Biochemist: The target is a TIGR00725 family protein from an unclassified Helicobacter, possibly just one domain of it.

Its sequence is: MKIIAVCGNASTKGLSETTLELAYEAGKAIIDNGYTLACGGLGGLMELACKGARDSKNHKPNTIIGILPNYDRSIANPYVDLALPIGFDMARNLSLVSLSHAVIAVGGGSGTLNELSASWQLGKLIVGLGSEGYAGKLAGSKLDDRREDMIYKASSAKEALDIINSKLPLYEGKFFTGIKK

The starting design, a 63-residue minibinder, is: DDFEHADEIIKLAVEAALKIFKSRKKPMKEYKKLRKKAKKTGDLDEYLDMVQDFMKDVNKENQ

Here is the predicted structure of the unmutated complex.
């Protein structure tokens, strides 16, 4: 089982329709490709990704995961099908990216930047999807010289999943994994 | 199946969450006990309720 995190704005305010569509399509493509989706479980782009995942013909129970900031499972958006009451508020971002095998960022403000930075330090396969927010700004770049790879750039959900399908085996390893030596 | 898939994810999430604590052997041992109990019944809602209470207790003990 492989888990793909989707990170993005908790609100759709001020985002282009293209970015909203990319979040939805990424969620659908994750499930279409037989992966499990994980996210922060709240609104905005997370909710759109979860909706896309629900719309996949491959959707199965407990494959759309919300890693929640508190102990109230009911705060999850309606498309989450396994709501995990982990707690730790914003610190749960580390738990989210740590349990994931790859990360897709779409749009994104400072919360998404936090998740991108953590994912980079944890040696995760990272895809920046689209042109908006920190996902777009950092796609195709390195955050520092600690790694030989990059935050990969994708312009579509299909491209993001093609990158994941081809590169994910290179990232196999321990919890808090780095790039294979 | 559905319960086993959820259990694998819950285990990963608890492990990831507990890594922020210096002394995580004791809470990890307690989690393993509740997980064993939950797997006997196969009741996912009950399992999630036990995880909720467990995470509350762990967080309080480490504040």
């Amino acid at each position: 089982m492989k888990i793909i995190a989707v990170c993005g704005n908790a609100s759709t305010k001020g985002l282009s329709e293209t970015t909203l569509e990319l979040a939805y399509e990424a969620g659908k493509a994750i499930i279409d490709n037989g992966y499990t989706l994980a996210c922060g479980g709240l609104g905005g782009l997370m909710e759109l990704a979860c909706k896309g995942a629900r719309d996949s013909k491959n959707h199965k129970p407990n494959t759309i995961i919300g890693i929640l900031p508190n102990y109230d499972r009911s705060i999850a958006n309606p498309y989450v099908d396994l709501a995990l009451p982990i707690g730790f508020d914003m610190a749960r971002n580390l738990s989210l990216v740590s349990l994931s095998h790859a990360v897709i960022a779409v749009g994104g403000g400072s919360g998404t930047l936090n998740e991108l930075s953590a994912s980079w330090q944890l040696g995760k396969l990272i895809v920046g999807l689209g042109s908006e927010g920190y996902a777009g700004k950092l796609a195709g770049s390195k955050l520092d010289d600690r790694r030989e790879d990059m935050i990969y750039k994708a312009s579509s959900a299909k491209e993001a999943l093609d990158i994941i399908n081809s590169k994910l085996p290179l990232y196999e390893g321990k919890f808090f994994t780095g790039i294979k030596k | 199946d559905d319960f086993e898939h959820a259990d694998e994810i819950i285990k990963l999430a608890v492990e990831a969450a507990l890594k922020i604590f210096k002394s995580r052997k004791k809470p990890m041992k307690e989690y393993k006990k509740l997980r064993k109990k939950a797997k006997k019944t196969g009741d996912l809602d009950e399992y999630l309720d036990m995880v909720q209470d467990f995470m509350k207790d762990v967080n309080k003990e480490n504040q």

Where is the site?

Structural biologist: Binder helices 1 and 3 lie across target strands, loops and helices, covering hydrophobic L82, L84, I86 and F88 along with polar N62 and R73. All structures and binding effects here are computed, so experiments might show otherwise.

Biochemist: The first step mutates binder loop residue F21, which rests against target F88. Should I expect F21->W to boost binding?

Structural biologist: No, expect a decline. Tryptophan still meets F88, so its larger ring may add bulk without benefit. The starting design remains the incumbent, our best so far.

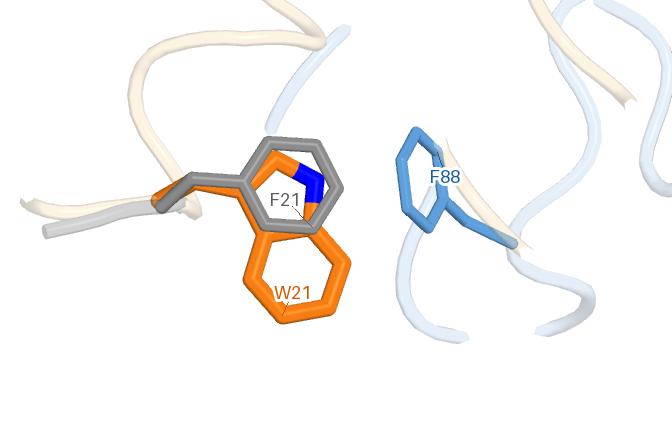
F21->W beside target F88, with the old side chain gray, the new one orange and target residues blue. Throughout, dashed lines are the polar contacts of just the one model drawn; the discussion ignores those that don't recur across predictions.

Biochemist: In binder helix 1, A13 touches target I86, while E15 has no stable partner. Rate A13->Q with E15->V as positive, negative or null for affinity.

Structural biologist: Strongly negative, the prediction says. Q13 reaches target I67, L84 and L99 and hydrogen-bonds to S95, while V15 grazes target F175. However, binder A16, L44 and M55 each lose a contact. Glutamine may crowd a hydrophobic spot, though neither mutation is tested alone.

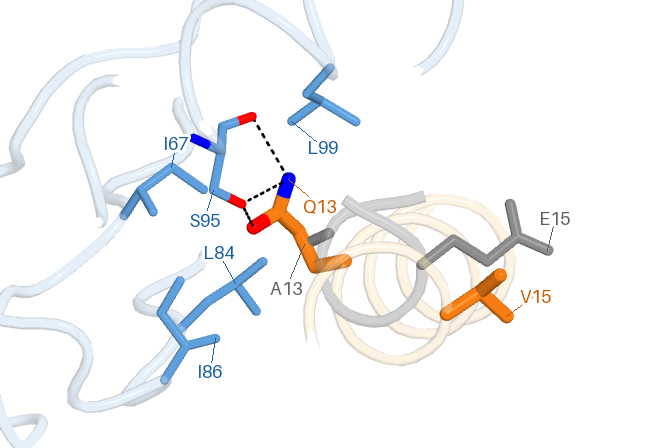
A13->Q and E15->V, with target I67, L84, I86, S95 and L99.

Biochemist: Binder A6, also in helix 1, sits against target N62 and L82. Which way does binding change with A6->E?

Structural biologist: Downward: predicted binding deteriorates. Glutamate keeps both neighbors and hydrogen-bonds to N62, but binder D2 loses target P61 and N62, and binder L44 leaves L82. The longer, charged side chain probably disturbs a close fit.

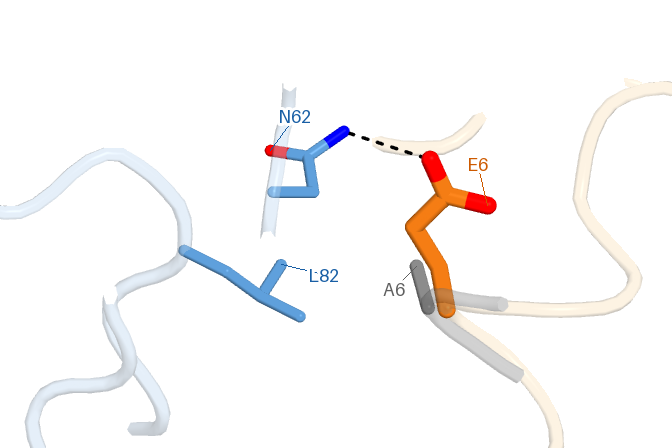
A6->E beside target N62 and L82.

Biochemist: In binder helix 3, D45 forms a salt bridge with target R73, and L48 lies against target R73 and L82. If the incumbent acquires D45->Y and L48->D, where does binding move?

Structural biologist: Far downward, in the prediction. No reliable bound arrangement emerges, so the new contacts are unknown. Removing a salt bridge and placing charge beside a leucine could both hurt.

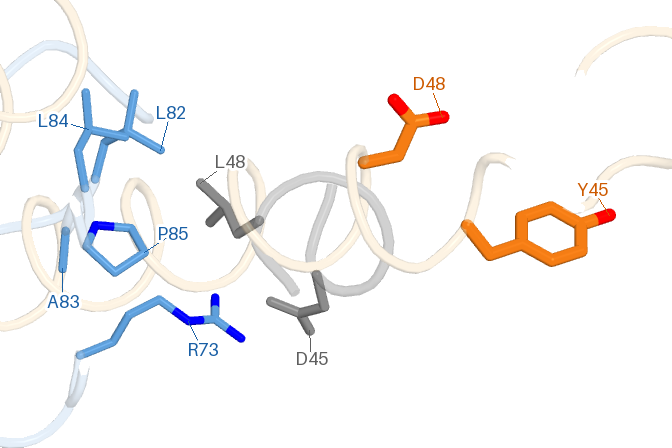
D45->Y and L48->D laid onto the earlier design's pose, near target R73, L82, A83, L84 and P85.

Biochemist: Back to binder F21, against target F88. What's the verdict on F21->Y?

Structural biologist: Unfavorable: weaker predicted binding. Tyrosine keeps the F88 contact, so the contacts don't explain the decline. Its added hydroxyl may be poorly accommodated.

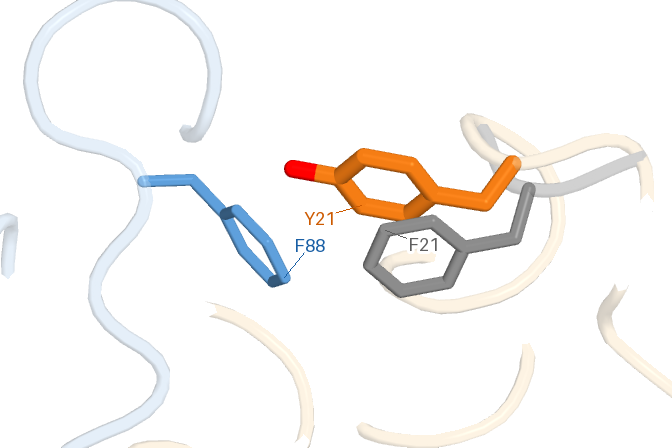
F21->Y beside target F88.

Biochemist: Binder K19, in helix 1, leans on target F176. Should I expect K19->S to boost binding?

Structural biologist: Yes, a boost is predicted, and this becomes the incumbent. Serine touches target I179 instead. Perhaps a short, neutral side chain suits these hydrophobic neighbors better than a long, charged one.

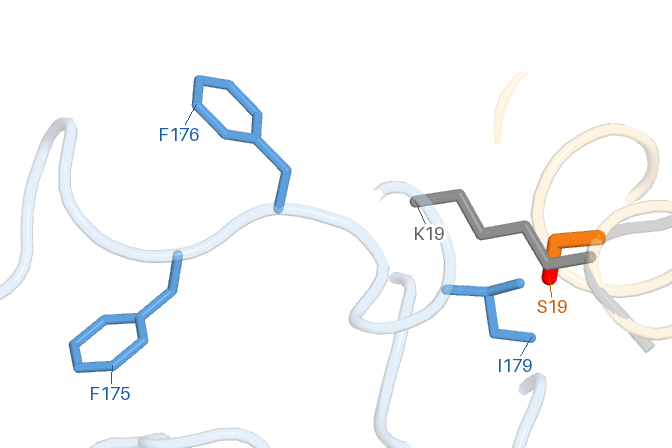
K19->S with target F175, F176 and I179.

Biochemist: Binder loop residue R24 brushes target I179, and L44 in helix 3 contacts target L82. How do you rate R24->M with L44->Q?

Structural biologist: Strongly negative for predicted affinity. M24 finds no lasting partner, and Q44 trades L82 for a hydrogen bond to target N62. Binder E8 and A13 also lose target M1 and I86, respectively. Lost leucine packing is a plausible cause, but the two effects aren't separated.

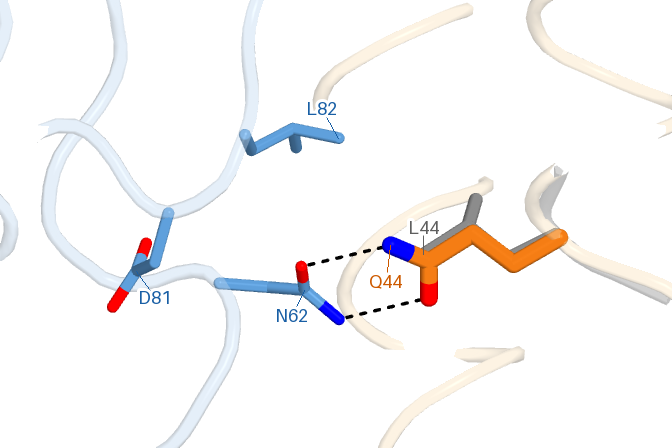
L44->Q with target N62, D81 and L82.

Biochemist: Binder A6 meets target N62 and L82, and I20, further along helix 1, meets target F88. Which direction for A6->L with I20->L?

Structural biologist: Sharply downward, as modelled. L20 keeps F88, but L6 retains only N62. Despite new contacts elsewhere, binder D2 loses target P61 and N62, and binder H5 loses its hydrogen bond to target T36. The resemblance to A6->E suggests crowding at position 6, though I20->L may contribute.

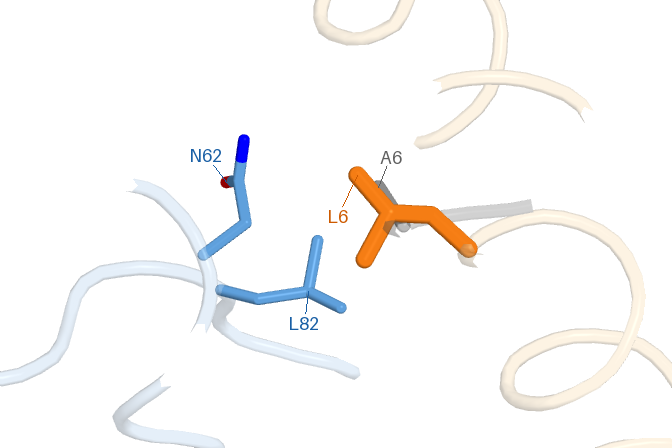
A6->L beside target N62 and L82.

Biochemist: Binder D2 touches target P61 and makes a backbone hydrogen bond to N62. In helix 3, binder Q52 contacts target Y71 and P85, hydrogen-bonding to Y71's backbone. If the incumbent acquires D2->S and Q52->A, where does binding move?

Structural biologist: Upward, the prediction says, so both carry forward. S2 preserves the old contacts, as a backbone bond needs no aspartate. A52 keeps only P85. Shedding charge or polar bulk may lower the cost of displacing water, but neither mutation earns separate credit.

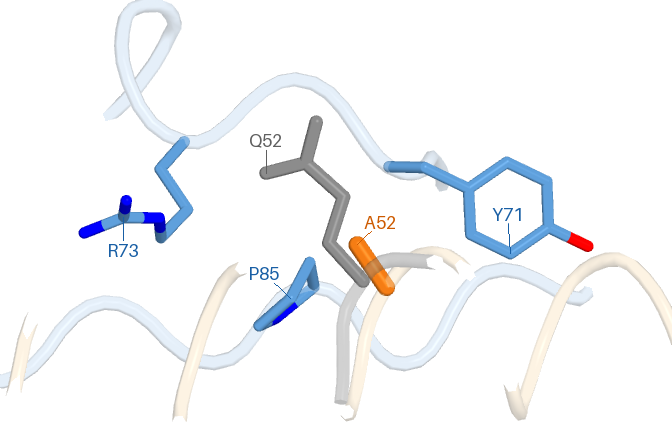
Q52->A with target Y71, R73 and P85.

Biochemist: In this incumbent, binder R24 has no persistent target contact. What's the verdict on R24->S?

Structural biologist: Indifferent: no real change in computed binding, so R24 stays. Serine is also unengaged, although binder S2 gains a hydrogen bond to target N62. This loop side chain probably contributes little.

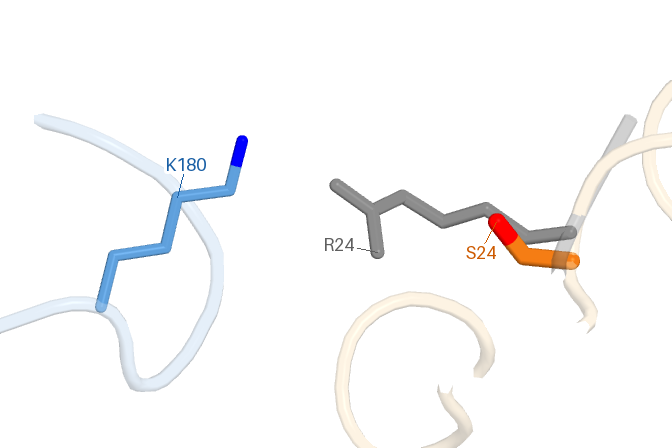
R24->S with target K180.

Biochemist: Binder I9, in helix 1, nestles against target M1, I65 and L82, while N59, in helix 3, touches target F88. Should I expect a boost from I9->A with N59->W?

Structural biologist: Yes, expect one; this step gives a new incumbent. A9 keeps only M1, and W59 lies against F88. Binder A16 gains target L99, and binder I20 regains F88. Less bulk at 9 may let helix 1 settle, while tryptophan offers F88 a broad aromatic surface. Either or both could be responsible.

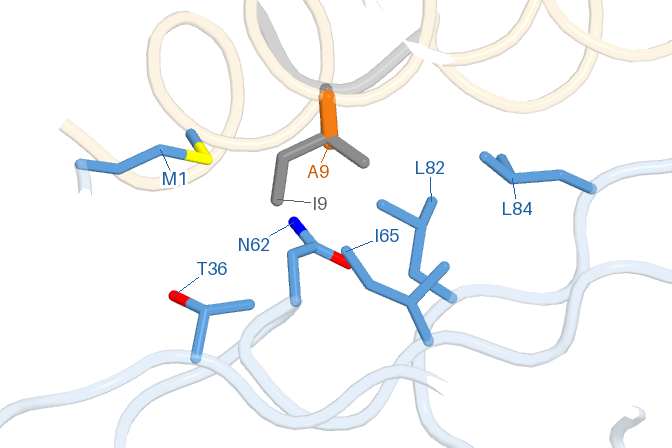
I9->A with target M1, T36, N62, I65, L82 and L84.

Biochemist: Binder A16 now sits against S95, S98 and L99 on a target helix. Positive, negative or null for A16->I?

Structural biologist: Negative, by prediction. Isoleucine meets the same residues and finds no new partner. Its branched bulk may fit poorly where two helices approach closely.

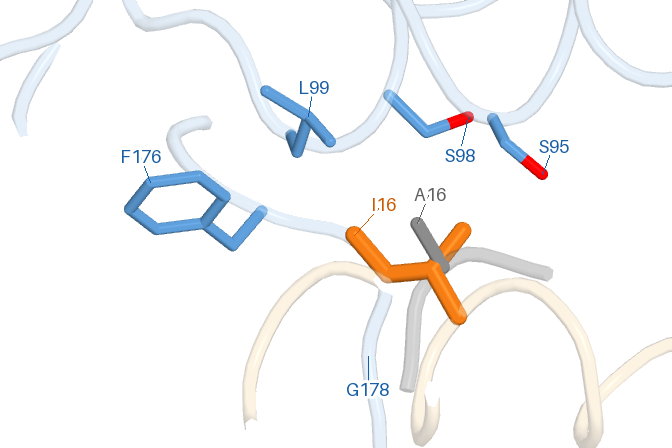
A16->I with target S95, S98, L99, F176 and G178.

Biochemist: Binder F21 still rests on target F88. Which way does F21->L move binding?

Structural biologist: No directional change is predicted, so F21 stays. Leucine only skims F88, but binder V58 now reaches that ring, possibly compensating.

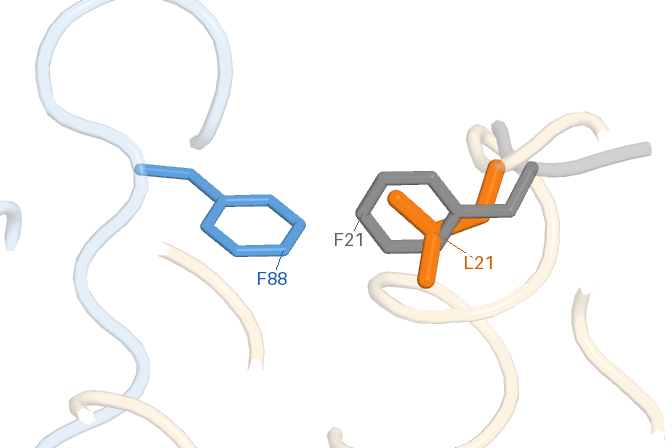
F21->L beside target F88.

Biochemist: Binder E8, in helix 1, lies against target M1. If the incumbent acquires E8->K, where does binding go?

Structural biologist: Probably nowhere; the prediction stays flat, and E8 is kept. Lysine also touches M1, suggesting that this contact depends on the side chain's carbon stretch more than its charge.

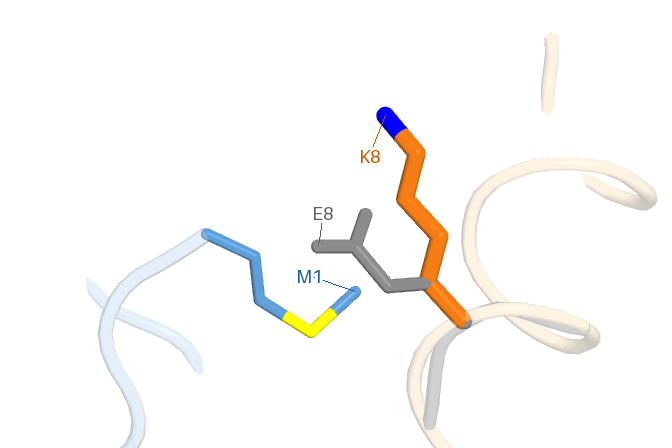
E8->K beside target M1.

Biochemist: Binder I10, in helix 1, contacts L84 on a target strand. What's the verdict on I10->V?

Structural biologist: Indifferent: expected binding is about the same, so I10 remains. The shorter valine only brushes L84, apparently at little cost.

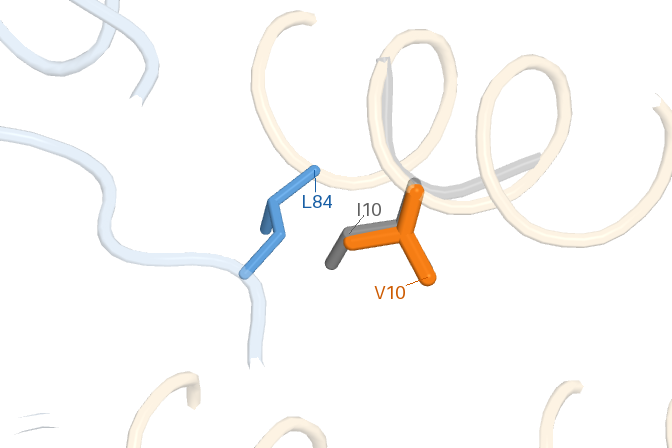
I10->V beside target L84.

Biochemist: Which design is best overall?

Structural biologist: The incumbent carrying D2->S, I9->A, K19->S, Q52->A and N59->W. It is predicted to bind far better than the start, with a confidently modelled interface.

Its sequence is: DSFEHADEAIKLAVEAALSIFKSRKKPMKEYKKLRKKAKKTGDLDEYLDMVADFMKDVWKENQ

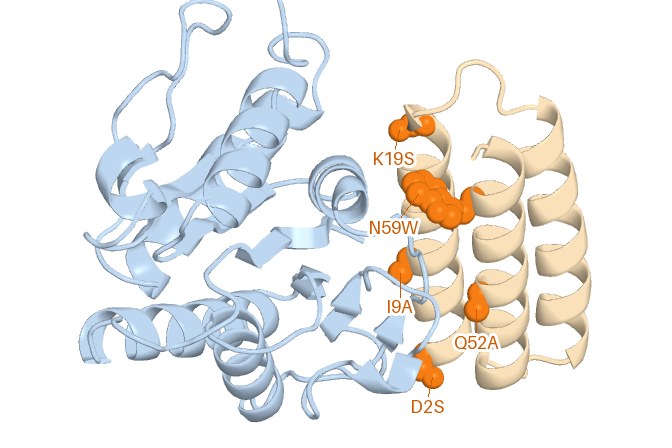
The final complex, target pale blue and binder pale orange, with side chains that differ from the start as orange spheres.

Biochemist: So what does this target want from a binder?

Structural biologist: The predictions favor a close hydrophobic fit with polar anchors. Binder A17, I20, F21, M55 and W59 surround target F88, while binder L44 and L48 cover target L82. Binder S2 and H5 hydrogen-bond to target N62, and the binder's acidic D45 and D49 pair with target R73. Several of these roles rest on modelled contacts alone.

They also favor small side chains along binder helix 1: alanine at 6 and 16, and serine at 19. Alanine at 9, 13 and 52, serine at 2 and tryptophan at 59 have support only from paired mutations. Positions 8, 10 and 24 show some tolerance, and 21 accepts leucine.

They disfavor enlarging binder positions 6 or 16, or putting tryptophan or tyrosine at 21. Paired steps also caution against glutamine at 13, polar replacements for L44 or L48, and losing the acid at 45. A new hydrogen bond seems a poor trade when the surrounding packing suffers.